Mutating a nanobody against a Fibrisoma DUF306 protein

Target, a DUF306 domain-containing protein from Fibrisoma: MFALMSFTGCDREELLNPTNPTQLTGTWRLIAPTSPYAITLQLAVNVSASTIPGVMPFDVTGQSAVNNYFALLTTSANGDVSIGGIGATKKAGPAEAMQFEQTYFSNLSAITRYELTNQNRLRLYYGENGTKVLIYERDK

Starting nanobody, numbered sequentially along the chain: QVQLVESGGGLVQAGGSLRLSCAASGFSSDILITAWYRQAPGKEREWVAAIIPALGSTKYADSVKGRFTISRDNAKNTVYLQMNSLKPEDTAVYYCYVFTVTNYWGQGTQVTVSA

The predicted pose of the binder on its target:
Amino acid sequence: MFALMSFTGCDREELLNPTNPTQLTGTWRLIAPTSPYAITLQLAVNVSASTIPGVMPFDVTGQSAVNNYFALLTTSANGDVSIGGIGATKKAGPAEAMQFEQTYFSNLSAITRYELTNQNRLRLYYGENGTKVLIYERDK
Amino acid sequence: QVQLVESGGGLVQAGGSLRLSCAASGFSSDILITAWYRQAPGKEREWVAAIIPALGSTKYADSVKGRFTISRDNAKNTVYLQMNSLKPEDTAVYYCYVFTVTNYWGQGTQVTVSA
Repeated sequence: MFALMSFTGCDREELLNPTNPTQLTGTWRLIAPTSPYAITLQLAVNVSASTIPGVMPFDVTGQSAVNNYFALLTTSANGDVSIGGIGATKKAGPAEAMQFEQTYFSNLSAITRYELTNQNRLRLYYGENGTKVLIYERDK
Repeated sequence: QVQLVESGGGLVQAGGSLRLSCAASGFSSDILITAWYRQAPGKEREWVAAIIPALGSTKYADSVKGRFTISRDNAKNTVYLQMNSLKPEDTAVYYCYVFTVTNYWGQGTQVTVSA
């Protein structure tokens, strides 16, 4: 009883480190930091890249606070991740939405680690020592 | 115009060393993956080593671990493969590979290791 209660603890999720990065494929909805906007991240395996064991590139598309965006993302099996330059549409929006979007792109561009937990929760870590995180839930 | 220029191949005796270079120019997109592949006569092309430039992380095929080192000079946009303790089974054409939004391959450089 204690091991299950301690391990699963109130408010904590078990961390899973998938060995198959294709489990990242799909559409993800941002849930942290809290956003008044429906922000999404869609990952599709980039099938044109040459196969390298333990390395998986993805095509990224998504909706941010104002603009659609796109990028390339490279993962490794050990949980490393990097994202290339983020391209976006050039729609104008309210100042607060544009600021939220720029902060989101800045944070997303700085990710270095990922974790997939409970199969439906994606964490993208950034900041010094991986202390900041973007958290997504799989979109159904 | 995108170019990948390979150099450093040649003939070397077993136990010797070579350093391959791949100079990349003309890229407008971020380089996400750089790697070396090789193809021996009568065999399929195989991956040898990779570097993910943004992370600095390197990966090696088991057959070359401890003997080969991949590195990158970001200022020159050049990738190196230092090959030490060479064996006759390392004889192959070595190809530089770059991934951005698409794949780019060098022309290949021959490495021949004599017994």

All structures and binding outcomes here are computed predictions, and none has been measured.

1. Problem: The parent, meaning the best design so far, is the starting nanobody. How does it respond to Tyr97Trp and Phe99Gln, both in CDR3? Solution: The design ranks worse and is dropped. In the parent, Tyr97 rests against target Ser50 and hydrogen-bonds to its backbone, while Phe99 lies against target Asn46, Ala49 and Pro57. The mutant has no reliable predicted placement. Losing either the hydroxyl or the nonpolar phenyl ring could be responsible.

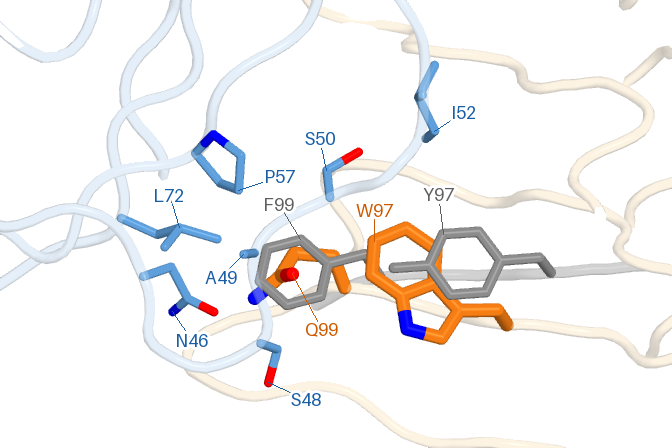
Tyr97Trp and Phe99Gln near target Ser50, Ala49 and Pro57, with old side chains gray, new ones orange and target residues blue. Dashes in these pictures mark polar contacts in a single prediction; the text counts only contacts that most of the models share.

2. Problem: What does Phe99Val do alone? Solution: It ranks far worse, so the parent stays. The model cannot place this nanobody with confidence. Valine is still nonpolar, but it is probably too short to fill the space phenylalanine occupies against target Asn46, Ala49 and Pro57.

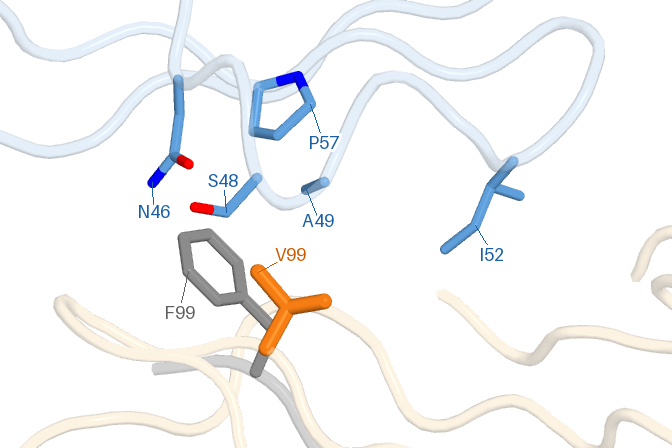
Phe99Val beside target Asn46, Ala49 and Pro57.

3. Problem: How do Asp30Arg in CDR1 and Ile52Leu in CDR2 fare together? Solution: This design ranks better and becomes the parent. Asp30 hydrogen-bonds to the backbone of target Gly85, whereas the longer Arg30 bonds to the backbone of target Ile83 and lies against Gly84. Arginine's hydrogen-bond donors are well suited to exposed backbone carbonyls. Leu52 only grazes target Val55 and Thr74, where Ile52 sits firmly on Val55. The contacts point toward the arginine, but neither mutation is tested alone.

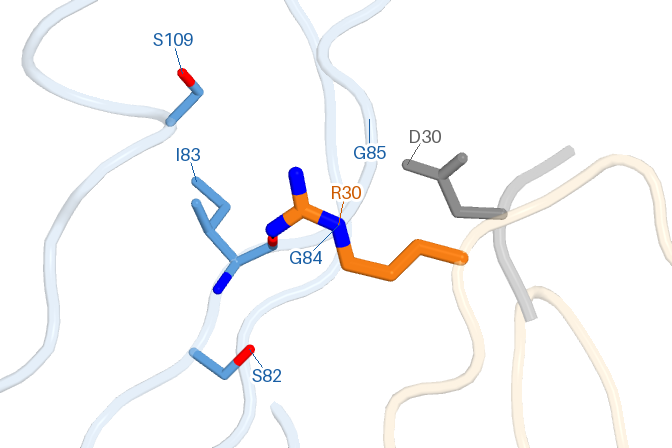
Asp30Arg beside target Ile83, Gly84 and Gly85.

4. Problem: What follows from Arg30Glu in CDR1 with Thr100Ile in CDR3? Solution: The pair ranks far worse and is discarded. No dependable complex is predicted. Glutamate cannot donate the hydrogen bond that Arg30 gives to the backbone of target Ile83, which may matter. Thr100 only brushes target Leu72, but replacing it could also disturb CDR3.

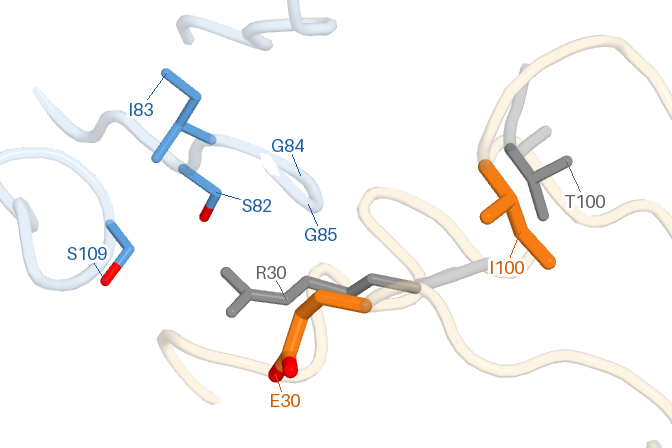
Arg30Glu and Thr100Ile, with target Ile83, Gly84 and Ser109.

5. Problem: What is the effect of Tyr97Phe in CDR3? Solution: The design ranks worse, and Tyr97 stays. Phenylalanine keeps the ring but lacks the hydroxyl that bonds to the backbone of target Ser50, and the nanobody's position becomes uncertain. Since nothing else is mutated, that hydrogen bond probably helps anchor the modelled complex.

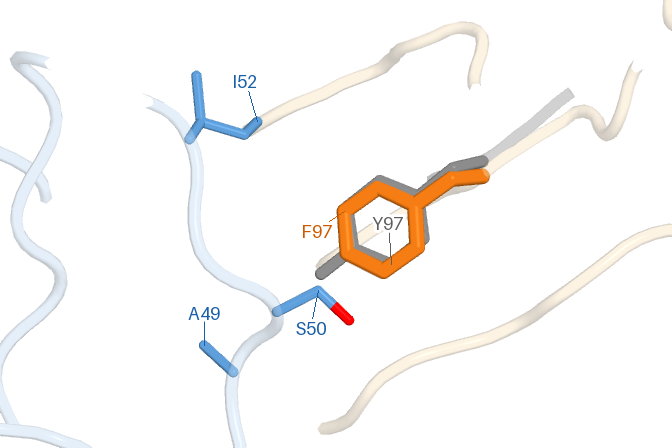
Tyr97Phe beside target Ala49, Ser50 and Ile52.

6. Problem: Where do Leu32Asn in CDR1 and Ser57Glu in CDR2 leave the design? Solution: It ranks better, and both mutations carry forward. Asn32 rests on target Leu72, as leucine does. Glu57 trades serine's hydrogen bond to target Asp80 for one to target Ser76, although its negative charge lies near that of Asp80. Binder Leu52 settles onto target Val55, while binder Arg30, Ile33 and Leu55 lose contact with target Gly84, Thr74 and Thr112, respectively. These mixed changes do not clearly explain the gain.

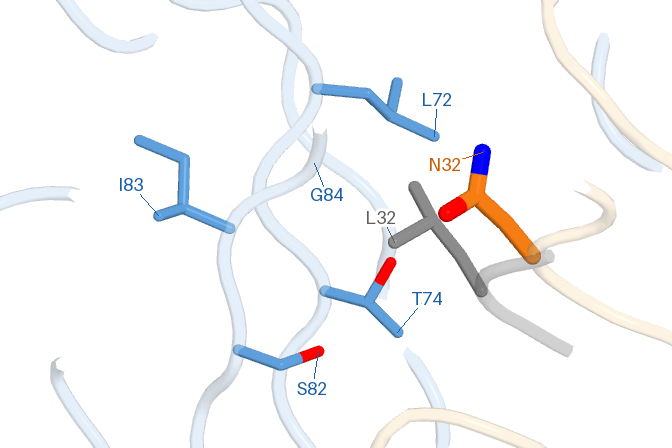
Leu32Asn beside target Leu72 and Thr74.

7. Problem: What happens with Ile33Gly in CDR1 and Ala50Ser in CDR2? Solution: Together they rank far worse, leaving the parent unchanged. In the parent, Ile33 lightly touches target Ile52 and Val55, and Ala50 sits against that same Ile52. The mutant finds no trustworthy position. Removing one side chain and making the other polar plausibly spoils the fit to this nonpolar loop, and glycine may also loosen CDR1.

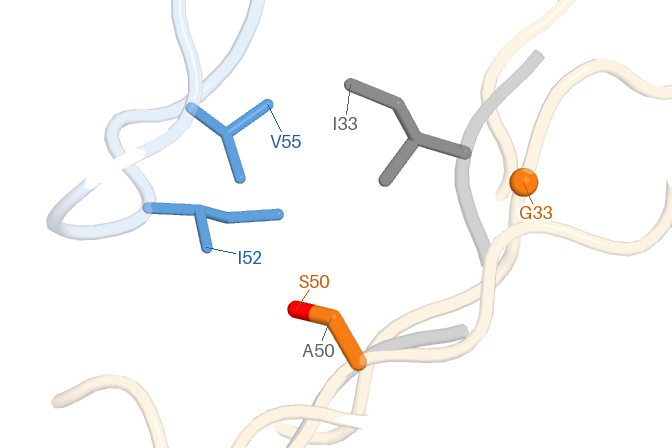
Ile33Gly and Ala50Ser laid onto the parent's pose, near target Ile52 and Val55.

8. Problem: How does the nanobody respond to Phe99Leu and Thr102Glu in CDR3? Solution: It ranks about the same, and neither mutation is kept. Leu99 meets target Ala49, Pro57 and Leu72 just as Phe99 does in this parent, suggesting that the site needs nonpolar reach more than an aromatic ring. Neither residue at binder position 102 makes lasting contact. Binder Asn103 gains a hydrogen bond to target Ser48, while framework Tyr37 loses one to target Ser50.

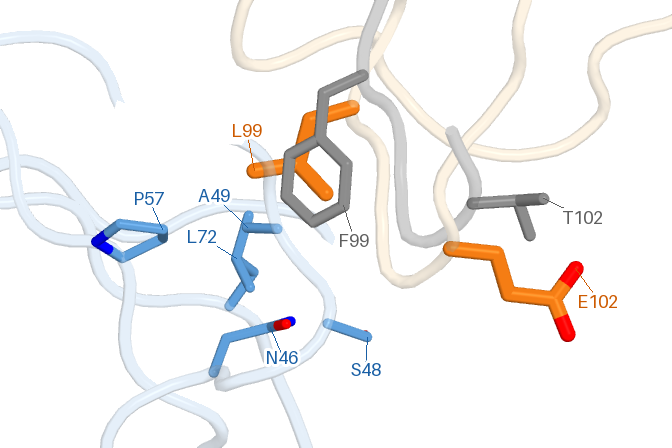
Phe99Leu and Thr102Glu, with target Ala49, Pro57 and Leu72.

9. Problem: What comes of Leu55Arg in CDR2 with Phe99Val in CDR3? Solution: The result ranks far worse and is set aside. Arg55 forms a salt bridge with target Asp80, replacing leucine's packing along Asp80, Val81 and Ser82. Val99 keeps target Leu72 but no longer reaches Ala49 or Pro57. The nanobody shifts: its Asn32 gains a hydrogen bond to target Thr74, while its Tyr37 and Glu57 lose theirs to target Ser50 and Ser76. Phe99Val is harmful alone in design 2, so the arginine's own effect is unclear.

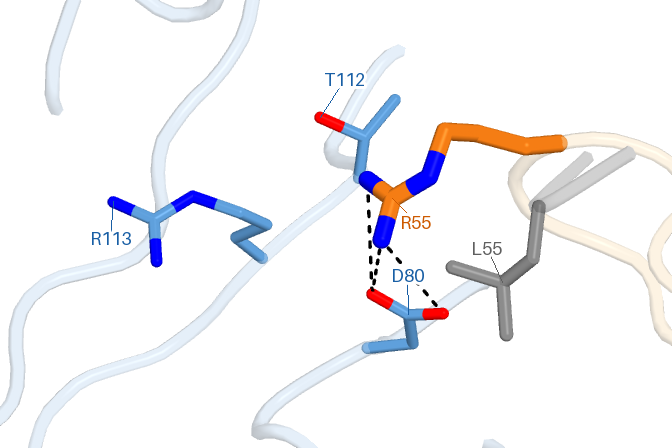
Leu55Arg near target Asp80 and Thr112, with the parent laid onto the new pose.

10. Problem: How do the CDR2 mutations Ala50Leu and Leu55Ala fare? Solution: They rank far worse, so the parent stands. No convincing arrangement of the complex emerges. Alanine at binder position 50 already touches target Ile52, so leucine may crowd it. At position 55, alanine is probably too small to cover target Asp80, Val81 and Ser82.

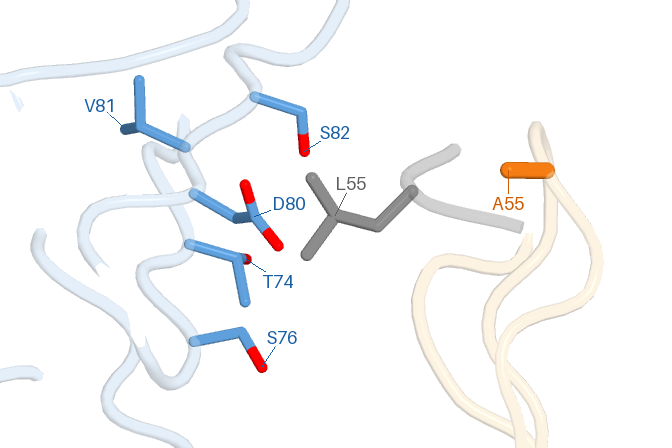
Leu55Ala laid onto the parent's pose, beside target Asp80, Val81 and Ser82.

11. Problem: What results from Thr34Met in CDR1 with Phe99Leu in CDR3? Solution: The combination ranks better and is the new parent. Leu99 again preserves the packing against target Ala49, Pro57 and Leu72. Neither threonine nor methionine at binder position 34 touches the target consistently, and binder Tyr37 loses its hydrogen bond to target Ser50. The contacts do not account for the improvement. Met34 might act within the nanobody's fold, but it is not tested alone.

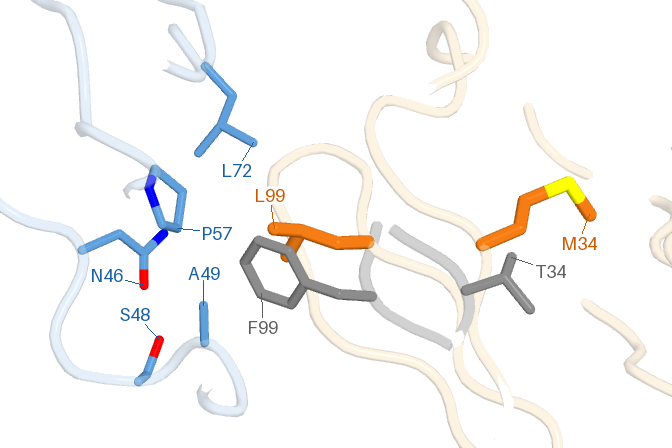
Thr34Met and Phe99Leu, with target Ala49, Pro57 and Leu72.

12. Problem: What do Leu52Glu in CDR2 and Tyr97Gln in CDR3 do? Solution: This design ranks far worse and is not kept. Its placement is unresolved. Glutamate would put a charge where Leu52 meets nonpolar target Val55. Glutamine can form hydrogen bonds, but may not reproduce the reach of Tyr97 to the backbone of target Ser50 or its ring contact with that residue.

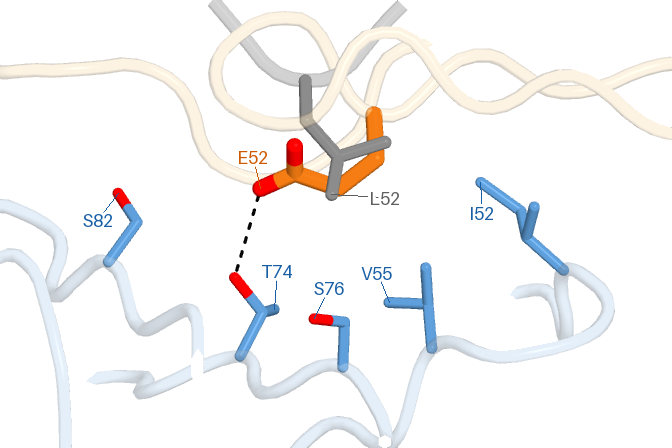
Leu52Glu near target Val55 and Thr74.

13. Problem: How does the parent take Ala50Val and Leu52Asp in CDR2? Solution: The mutant ranks far worse, and both changes are dropped. The prediction settles on no clear pose. Valine adds a branch where Ala50 meets target Ile52, and aspartate replaces the nonpolar contact between Leu52 and target Val55 with a charge. Crowding, the cost of burying that charge, or both could be at work.

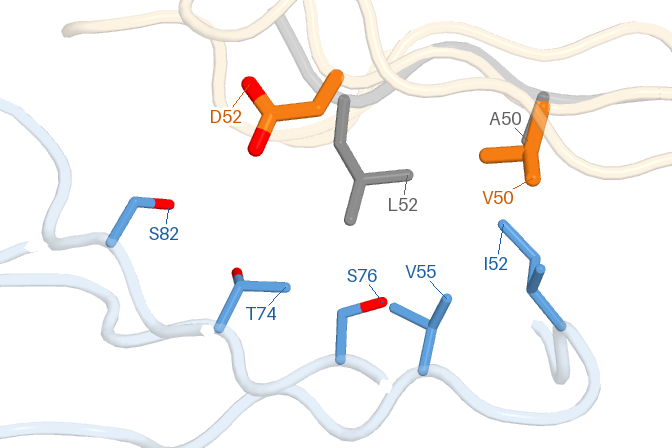
Ala50Val and Leu52Asp laid onto the parent's pose, near target Ile52 and Val55.

14. Problem: What is the outcome of Leu52Tyr with Ala54Val, also in CDR2? Solution: Ranking far worse, the design leaves the parent in place. In the parent, Leu52 rests on target Val55 and Ala54 just skims target Ser82. Both replacements are bulkier and may not fit, but without a reliable modelled complex this remains a guess.

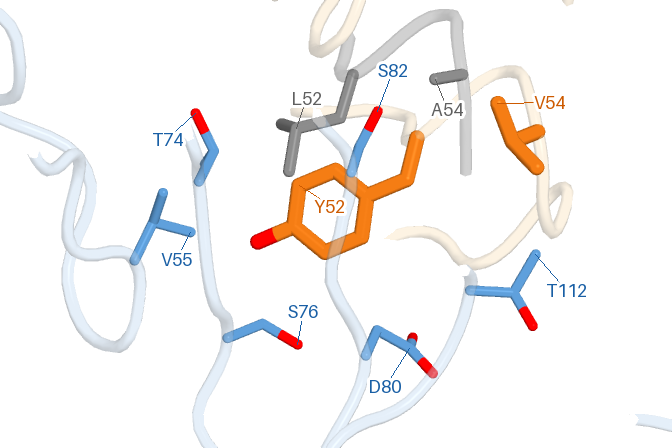
Leu52Tyr and Ala54Val near target Val55, Thr74 and Ser82.

15. Problem: What does Leu52Trp do by itself in CDR2? Solution: It ranks far worse, so Leu52 remains. Tryptophan still lies against target Val55, and binder Asn32 gains contact with target Thr74 and hydrogen bonds to it and to the Leu72 backbone. However, binder Glu57 and Lys59 lose their bonds to target Ser76, and binder Leu99 leaves target Pro57. The large ring seems to keep its local contact at the expense of the surrounding fit.

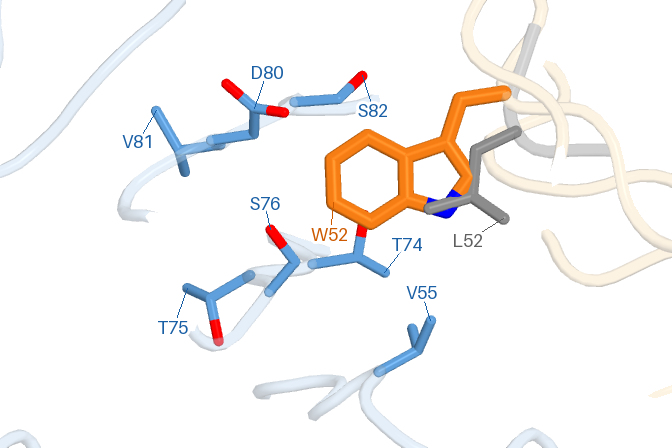
Leu52Trp beside target Val55, Thr74 and Ser76.

16. Problem: How do Ala35Met in CDR1 and Leu55Ile in CDR2 compare with the parent? Solution: They rank far worse and are discarded. Met35 presses against target Ile52, which alanine only grazes, and Ile55 keeps leucine's contacts with target Asp80, Val81 and Ser82. Binder Asn32 gains a bond to the backbone of target Leu72, and binder Lys59 meets target Ile52 but loses its bond to Ser76. Framework Tyr37 loses both its contact with target Ser50 and its bond to the Thr51 backbone. Methionine may displace this target loop, though the isoleucine could also contribute.

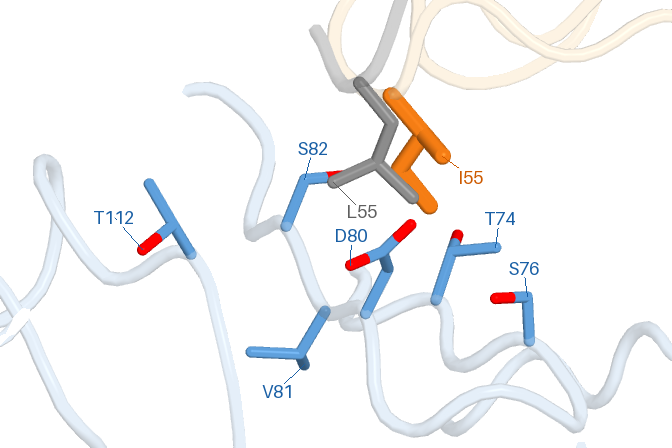
Leu55Ile beside target Asp80, Val81 and Ser82.

17. Problem: What happens with Glu57Ile in CDR2 and Tyr97Arg in CDR3? Solution: The design ranks worse, and the parent is retained. Ile57 removes the like charge near target Asp80 but cannot hydrogen-bond to Ser76. Arg97 bonds to target Ser48 and rests on Ala49, giving up tyrosine's hold on Ser50. Binder Tyr37 loses target Ser50 and Thr51, and binder Lys59 trades target Ser76 for Ile52. Binder Asn32 gains bonds to target Leu72 and Thr74, but the new contacts apparently do not make up for the losses.

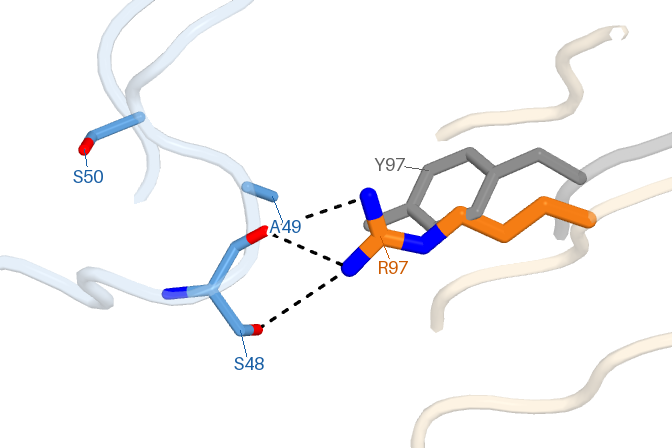
Tyr97Arg beside target Ser48, Ala49 and Ser50.

18. Problem: What is the effect of Ile33Val in CDR1? Solution: This mutation ranks better and is kept. Ile33 sits against target Ile52, while the smaller valine only brushes target Ile52, Val55 and Thr74. Binder Arg30 gains a hydrogen bond to the backbone of target Ser109, and binder Asn32 gains bonds to target Thr74 and the Leu72 backbone. Trimming the side chain may let CDR1 settle more favorably. The same Asn32 bonds appear in designs 15 and 17, but here they come without the loss of other anchors.

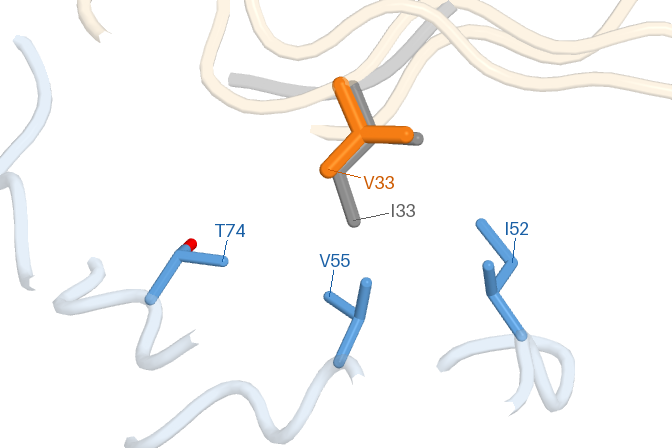
Ile33Val beside target Ile52, Val55 and Thr74.

Design 18 is the best overall. It ranks far better than the starting nanobody, has a confidently predicted interface, and carries Asp30Arg, Leu32Asn, Ile33Val, Thr34Met, Ile52Leu, Ser57Glu and Phe99Leu.

Its sequence is: QVQLVESGGGLVQAGGSLRLSCAASGFSSRINVMAWYRQAPGKEREWVAAILPALGETKYADSVKGRFTISRDNAKNTVYLQMNSLKPEDTAVYYCYVLTVTNYWGQGTQVTVSA

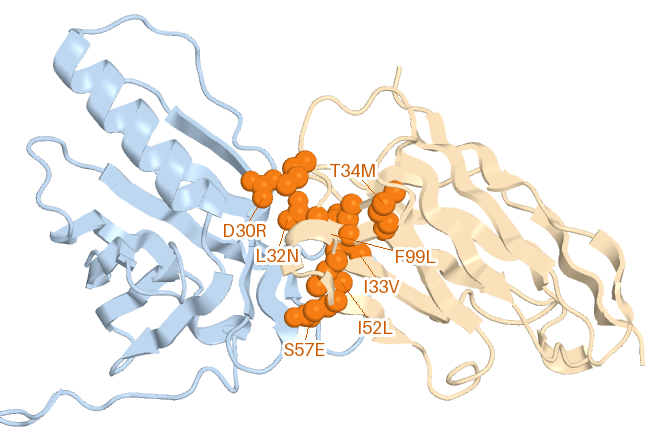
The whole final complex, with the target pale blue, the binder pale orange and the side chains that differ from the start as orange spheres.

The predictions favor a binder that holds the target's loop from Ser48 to Val55 with both hydrogen bonds and closely fitted nonpolar groups. Binder Tyr97, with its hydroxyl, bonds to the backbone of target Ser50, while binder Tyr37 and Asn103 bond to the backbones of target Thr51 and Ser48. Framework Trp105 rests on target Ser50, and framework Trp47 covers target Ile52 and Pro53. Near target Ile52, the favored binder residues are small: alanine at 35 and 50, and valine at 33.

Medium-sized nonpolar side chains suit the neighboring surface. Binder position 52 takes leucine or isoleucine against target Val55, position 55 takes leucine along target Asp80 to Ser82, and position 99 takes leucine or phenylalanine against target Ala49, Pro57 and Leu72. Polar residues complete the modelled interface, with binder Arg30 bonding to target Ser109, Asn32 to target Leu72 and Thr74, and Glu57 and Lys59 to target Ser76.

The clearest changes to avoid, each tested alone, are phenylalanine at binder position 97, valine at 99 and tryptophan at 52. Paired mutations also argue, less firmly, against acidic residues at 52, glutamate at 30, glycine at 33, added bulk at 35 or 50, and replacing Leu55. The predictions favor new contacts when the existing anchors stay in place.